Reading an antibody interface, swap by swap

The target is a response regulator from a Cyclobacteriaceae bacterium, possibly just one domain of it. Its site spans helices, strands and loops, mixing exposed backbone and hydrophobic side chains with several aspartates.

Target sequence: MSKVLLVDDEEDICILLSQILAKEGFETTYVLNLEDARERLSTERYDSAFIDLNLPDGIGSQLIPLIKEKDSDTKVIVISAFDSGLAKASKEGADYLIKKPFSRSIVLSALNDLDLR

The binder is an antibody Fv, starting as: VH: QVQLVQSGAEVKKPGASVKVSCRASGYTFTYLLISWVRQAPGQGLEWMGWIILELGIADYSQKLQGRVTMTTDTSTNTVYMELRTLQSDDTAVYYCARNKQGDNVISLIPQFVVWGQGTTVTVSS VL: DVVMTQSPLSLPVTLGQPASISCRSSQSLDSRISPVQLNWFQQGPGQSPRRLIYKVSRRASGVPDRFSGSGSGTDFTLKISRVEAEDVGVYYCMQSTKRPPTFGGGTKVEIK

The predicted pose of the binder on its target:
């Protein structure tokens, strides 16, 4: 079962993403801030991560180098409401960018485009 | 389906710059990753970098970092590739090529789904 | 950077006969998560490249079924089951599994 990390300070978003991904057969873990994301990444390997950039304790793109150093095969999907956040994420090695707002169909498109389903 | 149309051939002297355009025609309200690839006479293909048309952000090959700049004009759905300090070994056909189109989504894995017709740049004294 | 090495460099073929082109990468392109991003392009004389095969074995739209791709790890193959006159040109493999994307040196297919 593929493991997915979700990082977003909006718990409603994490719950929605978890439900969408669970229907597709993914095992999801979600955290609401950078510090908790770093801790999860220190102890577990994930097949993909959905990362929101605006977190209460910093910018989520800081996680991208950490994820890729641990496993360069892990697919990083960055979600942001702002073009500037997407620009930063692309430079740090994100594999896929989603601009908010997103739908279930957009999430499924990301999974298909990255060959995760 | 979005097609790519490039600017015409250029002849330049060593030390000059060249700016090649690549216009995306057709449906234009999508995020579009466009790569630049060049081919010297009788040689293979070399990736130069990519740019996201709608965002104007680019990533360049390490070899060309510092000599190449890519920009966009969203009002005309055009990307530009400028190569500075030209030398004779920059003589090549320059191609743009795009990924599959995305609405609010952008794959950063290059796909080269559609290619432009190419732009010949000749650098000679 | 991943180095892609093609062989042969030149491949003279007889019309209607099979052709096979090899592409080798300097490091494994296998991914534990997703399909290998190994692609094949064809460039006819005086033309732009066009995509033939993506993800090792998937044919791009409009590509005849006489073209097939296979391979894994470091070794990949493009096969043409029956060469036609329109198949002349240079064939390139390209990987985009690892950054940056890199091309093979090309294989020139010509009718003898």
């Amino acid at each position: 079962m593929s493991k997915v990390l979700l990082v977003d300070d909006e718990e409603d978003i994490c719950i929605l993403l978890s439900q969408i991904l669970a229907k597709e057969g993914f095992e999801t873990t979600y955290v609401l801030n950078l510090e908790d994301a770093r801790e999860r990444l220190s102890t577990e390997r994930y097949d993909s991560a959905f990362i929101d950039l605006n977190l209460p304790d910093g910018i989520g793109s800081q996680l991208i180098p950490l994820i890729k150093e641990k496993d360069s095969d892990t697919k990083v999907i960055v979600i942001s409401a702002f073009d500037s956040g997407l620009a930063k994420a692309s430079k740090e090695g994100a594999d896929y960018l989603i601009k908010k707002p997103f739908s279930r169909s957009i999430v499924l498109s990301a999974l298909n485009d990255l060959d995760l389903r | 389906q979005v097609q790519l149309v490039q600017s015409g051939a250029e002849v330049k002297k060593p030390g000059a710059s060249v700016k090649v355009s690549c216009r995306a025609s057709g449906y234009t309200f999508t995020y579009l990753l466009i790569s630049w690839v060049r081919q010297a006479p009788g040689q293979g293909l070399e990736w130069m970098g990519w740019i996201i048309l709608e965002l104007g952000i680019a990533d360049y090959s390490q070899k060309l970092q510092g000599r190449v700049t890519m920009t966009t004009d969203t009002s005309t759905n055009t990307v530009y590739m400028e190569l500075r300090t030209l030398q004779s070994d920059d003589t090549a056909v320059y191609y743009c090529a795009r990924n599959k189109q995305g609405d609010n989504v952008i794959s950063l894995i290059p796909q080269f789904v559609v290619w432009g017709q190419g732009t010949t740049v000749t650098v000679s004294s | 950077d991943v180095v892609m090495t093609q062989s042969p460099l030149s491949l003279p073929v007889t019309l209607g006969q099979p052709a096979s082109i090899s592409c080798r990468s300097s490091q494994s392109l296998d991914s534990r998560i997703s399909p290998v991003q190994l692609n094949w392009f064809q460039q006819g004389p005086g033309q732009s490249p066009r995509r033939l095969i993506y993800k090792v074995s998937r044919r791009a739209s409009g590509v005849p079924d006489r073209f097939s791709g296979s391979g894994s790890g470091t070794d990949f193959t493009l096969k043409i089951s029956r060469v036609e006159a329109e198949d002349v040109g240079v064939y390139y493999c390209m990987q985009s599994t690892k950054r940056p994307p890199t091309f093979g040196g090309g294989t020139k297919v010509e009718i003898k």

H: and L: mark the binder's heavy and light chains, each numbered sequentially; residues without a prefix are the target's. All structures here are computed, and so is every verdict on whether binding rises, falls or holds. Each mutant is built on, and compared with, the best design so far, called the incumbent.

1. The swaps are H:Ser107 to Arg and L:Ile33 to Glu. The serine, in CDR-H3, rests against Tyr96; the isoleucine, in CDR-L1, against Asp47 and Asp73. True or false: this pair boosts affinity? Prediction: false; affinity drops sharply, and both are discarded. No reliable pose emerges. A glutamate beside two aspartates plausibly repels them, but the bulky arginine could also be responsible.

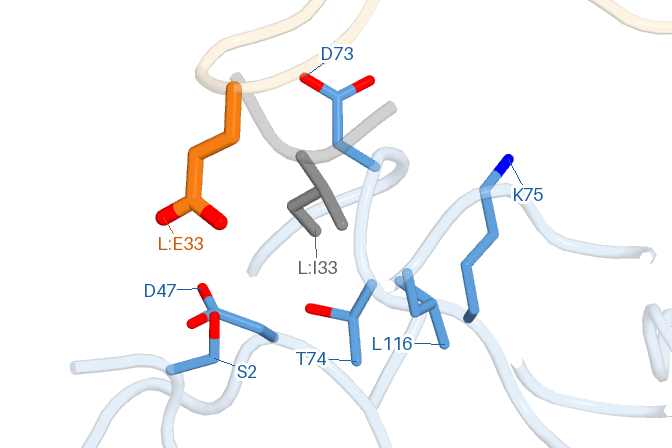
L:Ile33 to Glu, overlaid on the incumbent's pose near Asp47 and Asp73, with the old side chain gray, the new one orange and target residues blue. Here and below, any dashes link polar atoms that lie close in one sampled model; the discussion ignores those that don't recur across predictions.

2. The swaps are H:Glu54 to Gln and L:Ile33 to Val. The CDR-H2 glutamate has no lasting contact, while the isoleucine meets Asp47 and Asp73. True or false: this mutant outperforms the incumbent? Prediction: true, by a wide margin, and both swaps carry forward. The valine adds Lys75 and Leu116 to those contacts, and neighboring L:Arg32 gains a hydrogen bond to Thr74. The glutamine stays unengaged. A smaller side chain may seat the loop better, or shedding negative charge may suit this acidic target; neither swap can be credited alone.

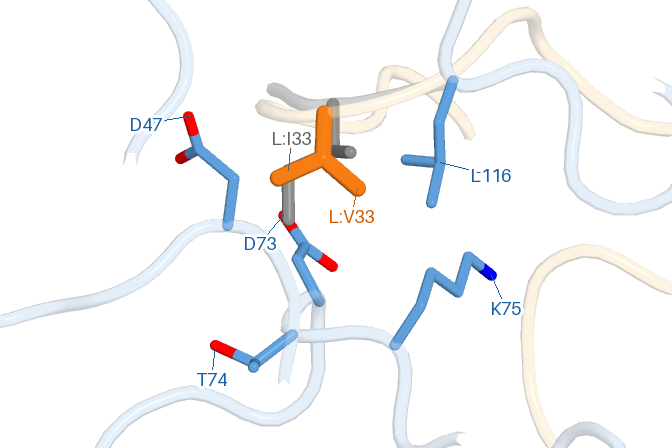
L:Ile33 to Val, with Asp47, Asp73, Lys75 and Leu116.

3. In CDR-H2, the swaps are H:Ile52 to Val and H:Ile57 to Met. The first isoleucine grazes Ser90 and Leu97; the second lies against Ala87 and Lys91. Does this mutant bind more or less avidly? Prediction: about equally, so the incumbent stays. Valine loses the faint contacts, methionine keeps both partners, and H:Tyr31 loses its hydrogen bond to Lys99. These conservative hydrophobic swaps seem tolerated together.

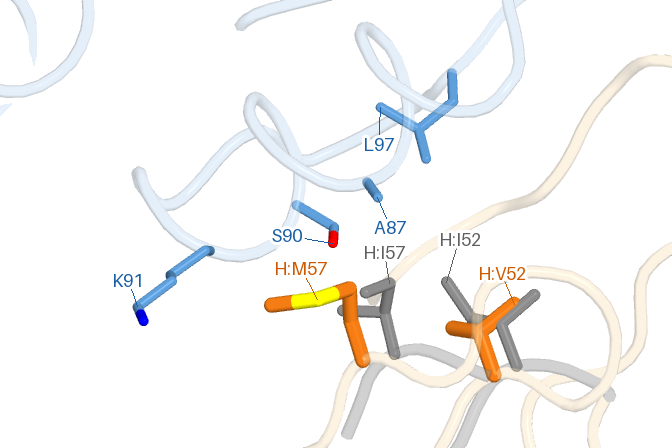
H:Ile57 to Met and H:Ile52 to Val, with Ala87, Ser90, Lys91 and Leu97.

4. The swap is H:Leu108 to Ile. This CDR-H3 leucine nestles among Ser90, Ala94, Asp95 and Leu97, and forms a backbone hydrogen bond with Asp95. True or false: the swap raises affinity? Prediction: false; affinity falls steeply, and leucine stays. Isoleucine loses both Leu97 and the backbone bond. Although the two are isomers, isoleucine branches nearer the backbone, which probably spoils the fit.

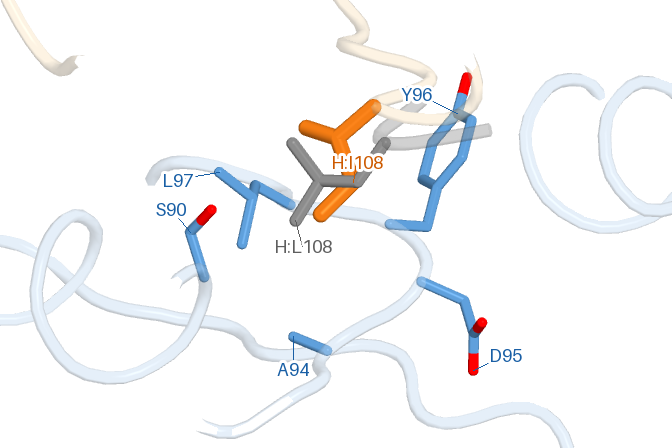
H:Leu108 to Ile, with Ser90, Ala94, Asp95 and Leu97.

5. The swap is L:Arg32 to Phe. Despite sitting near the like-charged Arg45, this CDR-L1 arginine forms salt bridges with Asp47 and Asp71, plus hydrogen bonds to Tyr46, Asp73 and Thr74. True or false: the mutant beats the incumbent? Prediction: false; it trails badly and is dropped. Phenylalanine merely brushes Asp47. An uncharged ring with no hydrogen-bond donors presumably cannot sustain this polar network.

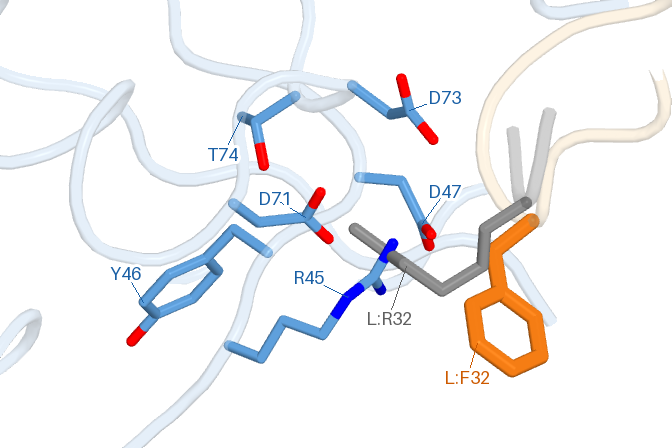
L:Arg32 to Phe, with Arg45, Tyr46, Asp47, Asp71, Asp73 and Thr74.

6. The swap is H:Leu108 to Pro, again replacing the leucine that touches Ser90, Ala94, Asp95 and Leu97. Is binding more or less avid? Prediction: less avid, so leucine remains. Proline keeps touching Asp95 and Leu97 but loses the other two, along with the backbone bond. Its ring constrains the backbone and leaves no amide hydrogen to donate. Both replacements forfeit that bond and some packing, suggesting that leucine's shape supports the two together.

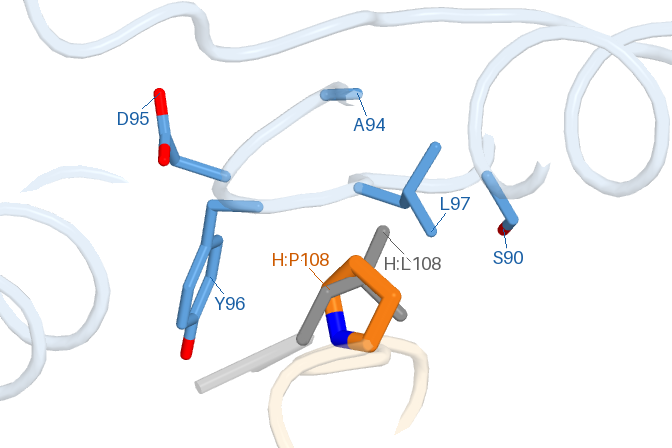
H:Leu108 to Pro, with Ser90, Ala94, Asp95 and Leu97.

7. The swap is L:Gln37 to Glu. This CDR-L1 glutamine hydrogen-bonds to Asp115. True or false: affinity goes up? Prediction: true, and this mutant becomes the incumbent. Glutamate gives up the bond and puts a like charge near Asp115, while L:Arg58 gains a salt bridge to that aspartate. The bridge may compensate, but it also appeared in the proline mutant, and the contacts do not fully explain the gain.

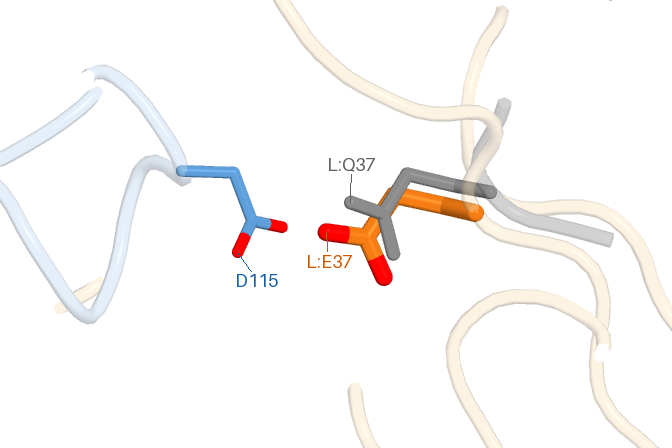
L:Gln37 to Glu, with Asp115.

8. The swap is L:Ser34 to Gly. The serine, also in CDR-L1, leans on Asp115. True or false: this mutant outdoes the incumbent? Prediction: false; it underperforms, and serine stays. Glycine scarcely reaches Asp115, and L:Val33 loses Leu116. Removing the side chain probably costs a useful contact in this setting.

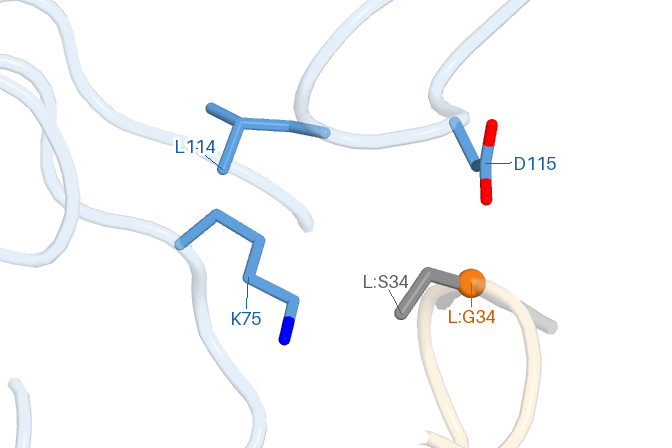
L:Ser34 to Gly, with Lys75, Leu114 and Asp115.

9. The swap is H:Asn104 to Gly. This CDR-H3 asparagine lies against Lys99 and shares a backbone hydrogen bond with it. Does the mutant bind more or less avidly? Prediction: about equally, and the incumbent holds. Glycine loses the bond and only skims Leu97, Ile98 and Ile106, but H:Val105 picks up Ile106 and Ala110. The loop may make up the loss by settling differently.

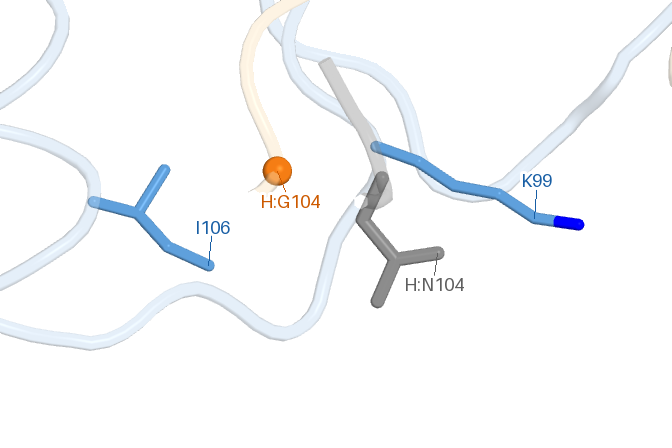
H:Asn104 to Gly, with the target's Lys99 and Ile106.

10. The swap is H:Ser107 to Asn, at the CDR-H3 position resting on Tyr96. True or false: this boosts affinity? Prediction: true, and asparagine carries forward. It still rests on Tyr96, with no new partner. The somewhat larger polar side chain might fit more snugly, but the contacts offer no clear explanation.

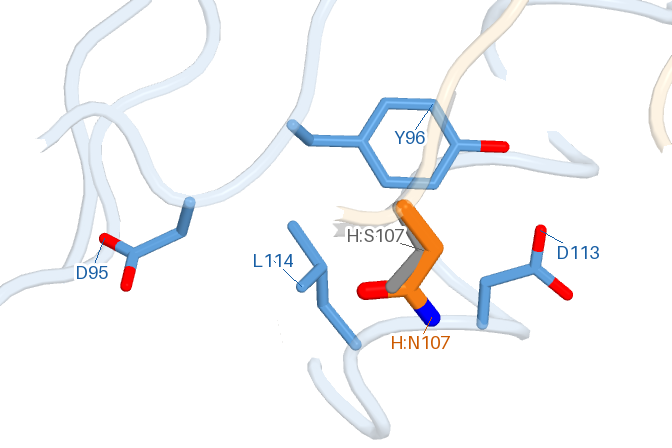
H:Ser107 to Asn, with Asp95, Tyr96, Asp113 and Leu114.

11. The swap is H:Asn104 to Trp, at the residue whose backbone bonds to Lys99. True or false: the mutant outperforms the incumbent? Prediction: false; it does far worse and is set aside. The backbone bond survives, but H:Tyr31, in CDR-H1, loses its hydrogen bonds to Asp83 and Lys99. Since glycine was tolerated here, the likely trouble is bulk disturbing the neighboring loop.

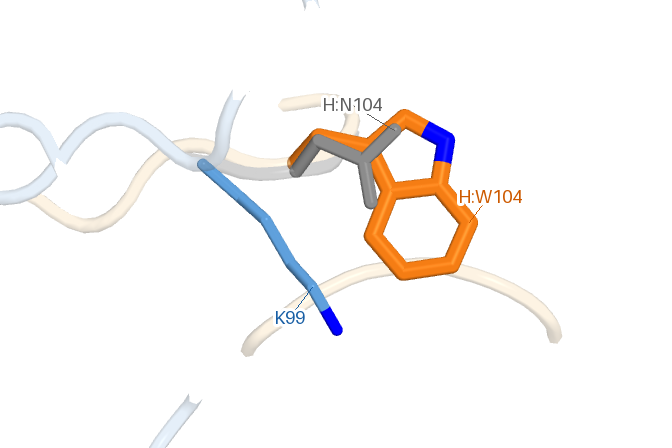
H:Asn104 to Trp, with Lys99.

12. The swap is L:Ser34 to Gly, now on the incumbent carrying H:Asn107. Here the serine only grazes Lys75, Leu114 and Asp115. Is binding more or less avid? Prediction: about the same, so serine is retained. Glycine brushes Asp115, and L:Val33 loses Lys75 and Leu116. The serine may have less to lose than before, which would explain how one swap fares differently in two backgrounds.

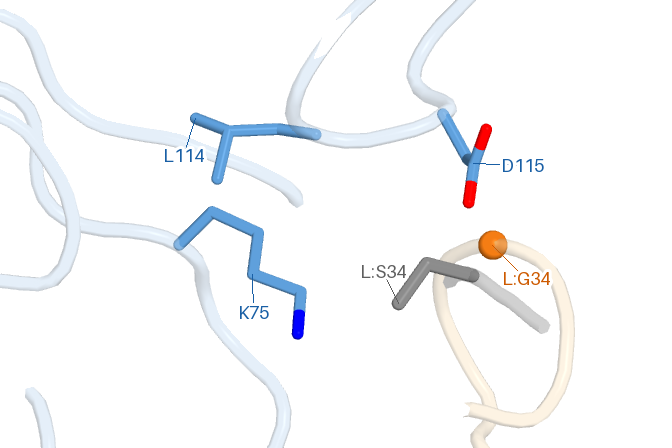
L:Ser34 to Gly, with Lys75, Leu114 and Asp115.

13. The swaps are H:Val105 to Tyr and L:Asp30 to Ser. The CDR-H3 valine sits against Tyr96 and Ile98; the CDR-L1 aspartate just reaches Asp73. True or false: the pair raises affinity? Prediction: false; affinity declines, and neither is kept. Tyrosine adds the target's Ile106, serine makes no lasting contact, and H:Tyr31 loses its bond to Lys99 and its packing against Asp83. Crowding by the new ring is plausible, though either swap could be at fault.

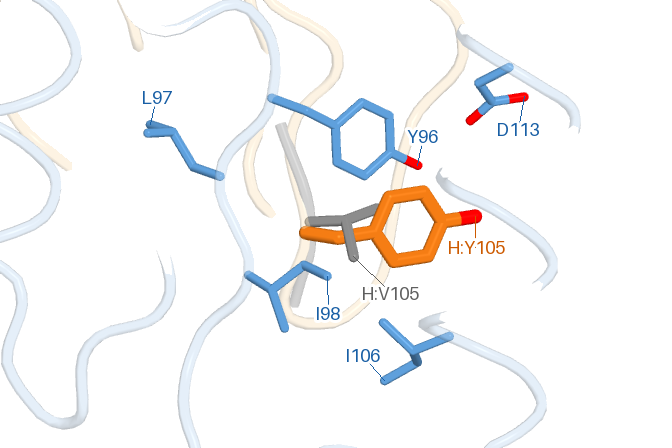
H:Val105 to Tyr, with the target's Tyr96, Ile98 and Ile106.

14. The swap is H:Ala58 to Ser. This CDR-H2 alanine hydrogen-bonds to Lys91 through its backbone. True or false: the mutant surpasses the incumbent? Prediction: false; the two roughly tie, and alanine stays. Serine loses the bond and H:Tyr31 lets go of Asp83, while H:Trp50 gains Ser90 and H:Ile57 gains Leu86. These changes may cancel out.

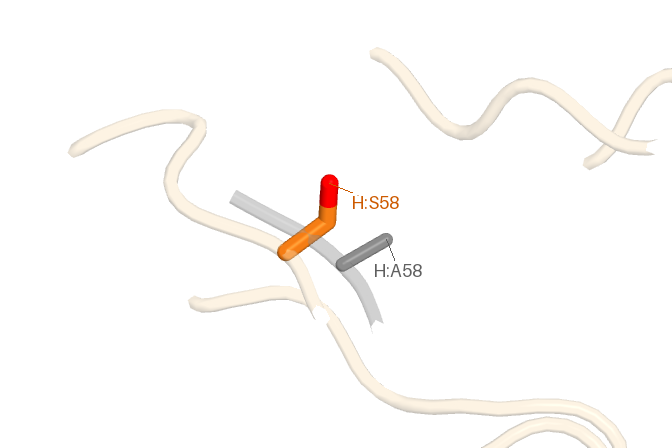
H:Ala58 to Ser, with no target residue near enough to draw.

15. The swap is H:Pro110 to Leu. This CDR-H3 proline has no lasting contact with the target. Does the mutant bind more or less avidly? Prediction: more avidly, and it becomes the incumbent. Leucine makes no steady contact either, but H:Trp50 now meets Ser90, and L:Arg99 touches Gly93 and hydrogen-bonds to the Ala94 backbone. The benefit is probably indirect, perhaps from freeing the loop of proline's constraint.

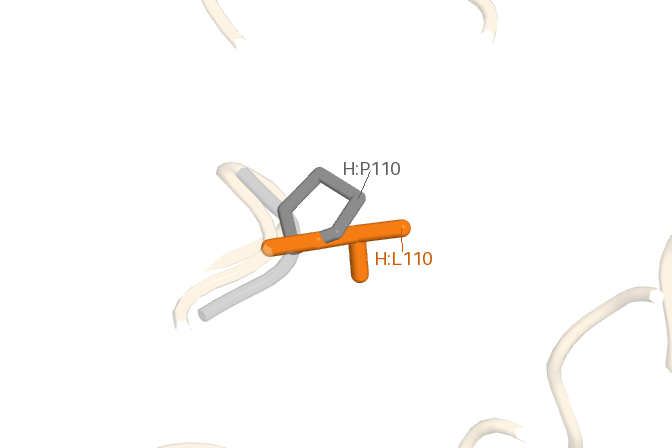
H:Pro110 to Leu, with no target residue near enough to draw.

The best design carries H:Glu54 to Gln, H:Ser107 to Asn, H:Pro110 to Leu, L:Ile33 to Val and L:Gln37 to Glu. It is predicted to bind far better than the starting design, with a confidently modelled interface.

Final sequence: VH: QVQLVQSGAEVKKPGASVKVSCRASGYTFTYLLISWVRQAPGQGLEWMGWIILQLGIADYSQKLQGRVTMTTDTSTNTVYMELRTLQSDDTAVYYCARNKQGDNVINLILQFVVWGQGTTVTVSS VL: DVVMTQSPLSLPVTLGQPASISCRSSQSLDSRVSPVELNWFQQGPGQSPRRLIYKVSRRASGVPDRFSGSGSGTDFTLKISRVEAEDVGVYYCMQSTKRPPTFGGGTKVEIK

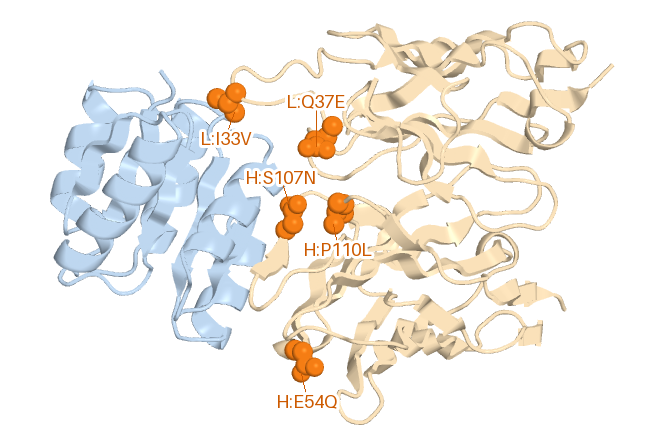
The whole final complex, with the target pale blue, the binder pale orange and the side chains that differ from the start as orange spheres.

What does this target want? The predictions favor a CDR-H3 that pairs its backbone with the target's strand at Asp95, Leu97 and Lys99. They favor leucine at H:108, asparagine over serine at H:107, a small residue at H:104, and leucine over proline at H:110. On the acidic loops, they favor arginine at L:32 facing Asp47 and Asp71, with compact, uncharged valine beside it in the best design. That design also has glutamate at L:37, and uses L:Lys55 and L:Arg58 for Asp115, H:Lys100 for Asp113, H:Tyr31 for Asp83 and Lys99, and hydrophobic CDR-H2 side chains around Ala87.

The predictions disfavor isoleucine or proline at H:108, phenylalanine at L:32 and tryptophan at H:104, while glycine at L:34 offers no gain. Glutamate at L:33, arginine at H:107, tyrosine at H:105 and serine at L:30 are suspect, though each was tried only as part of a pair.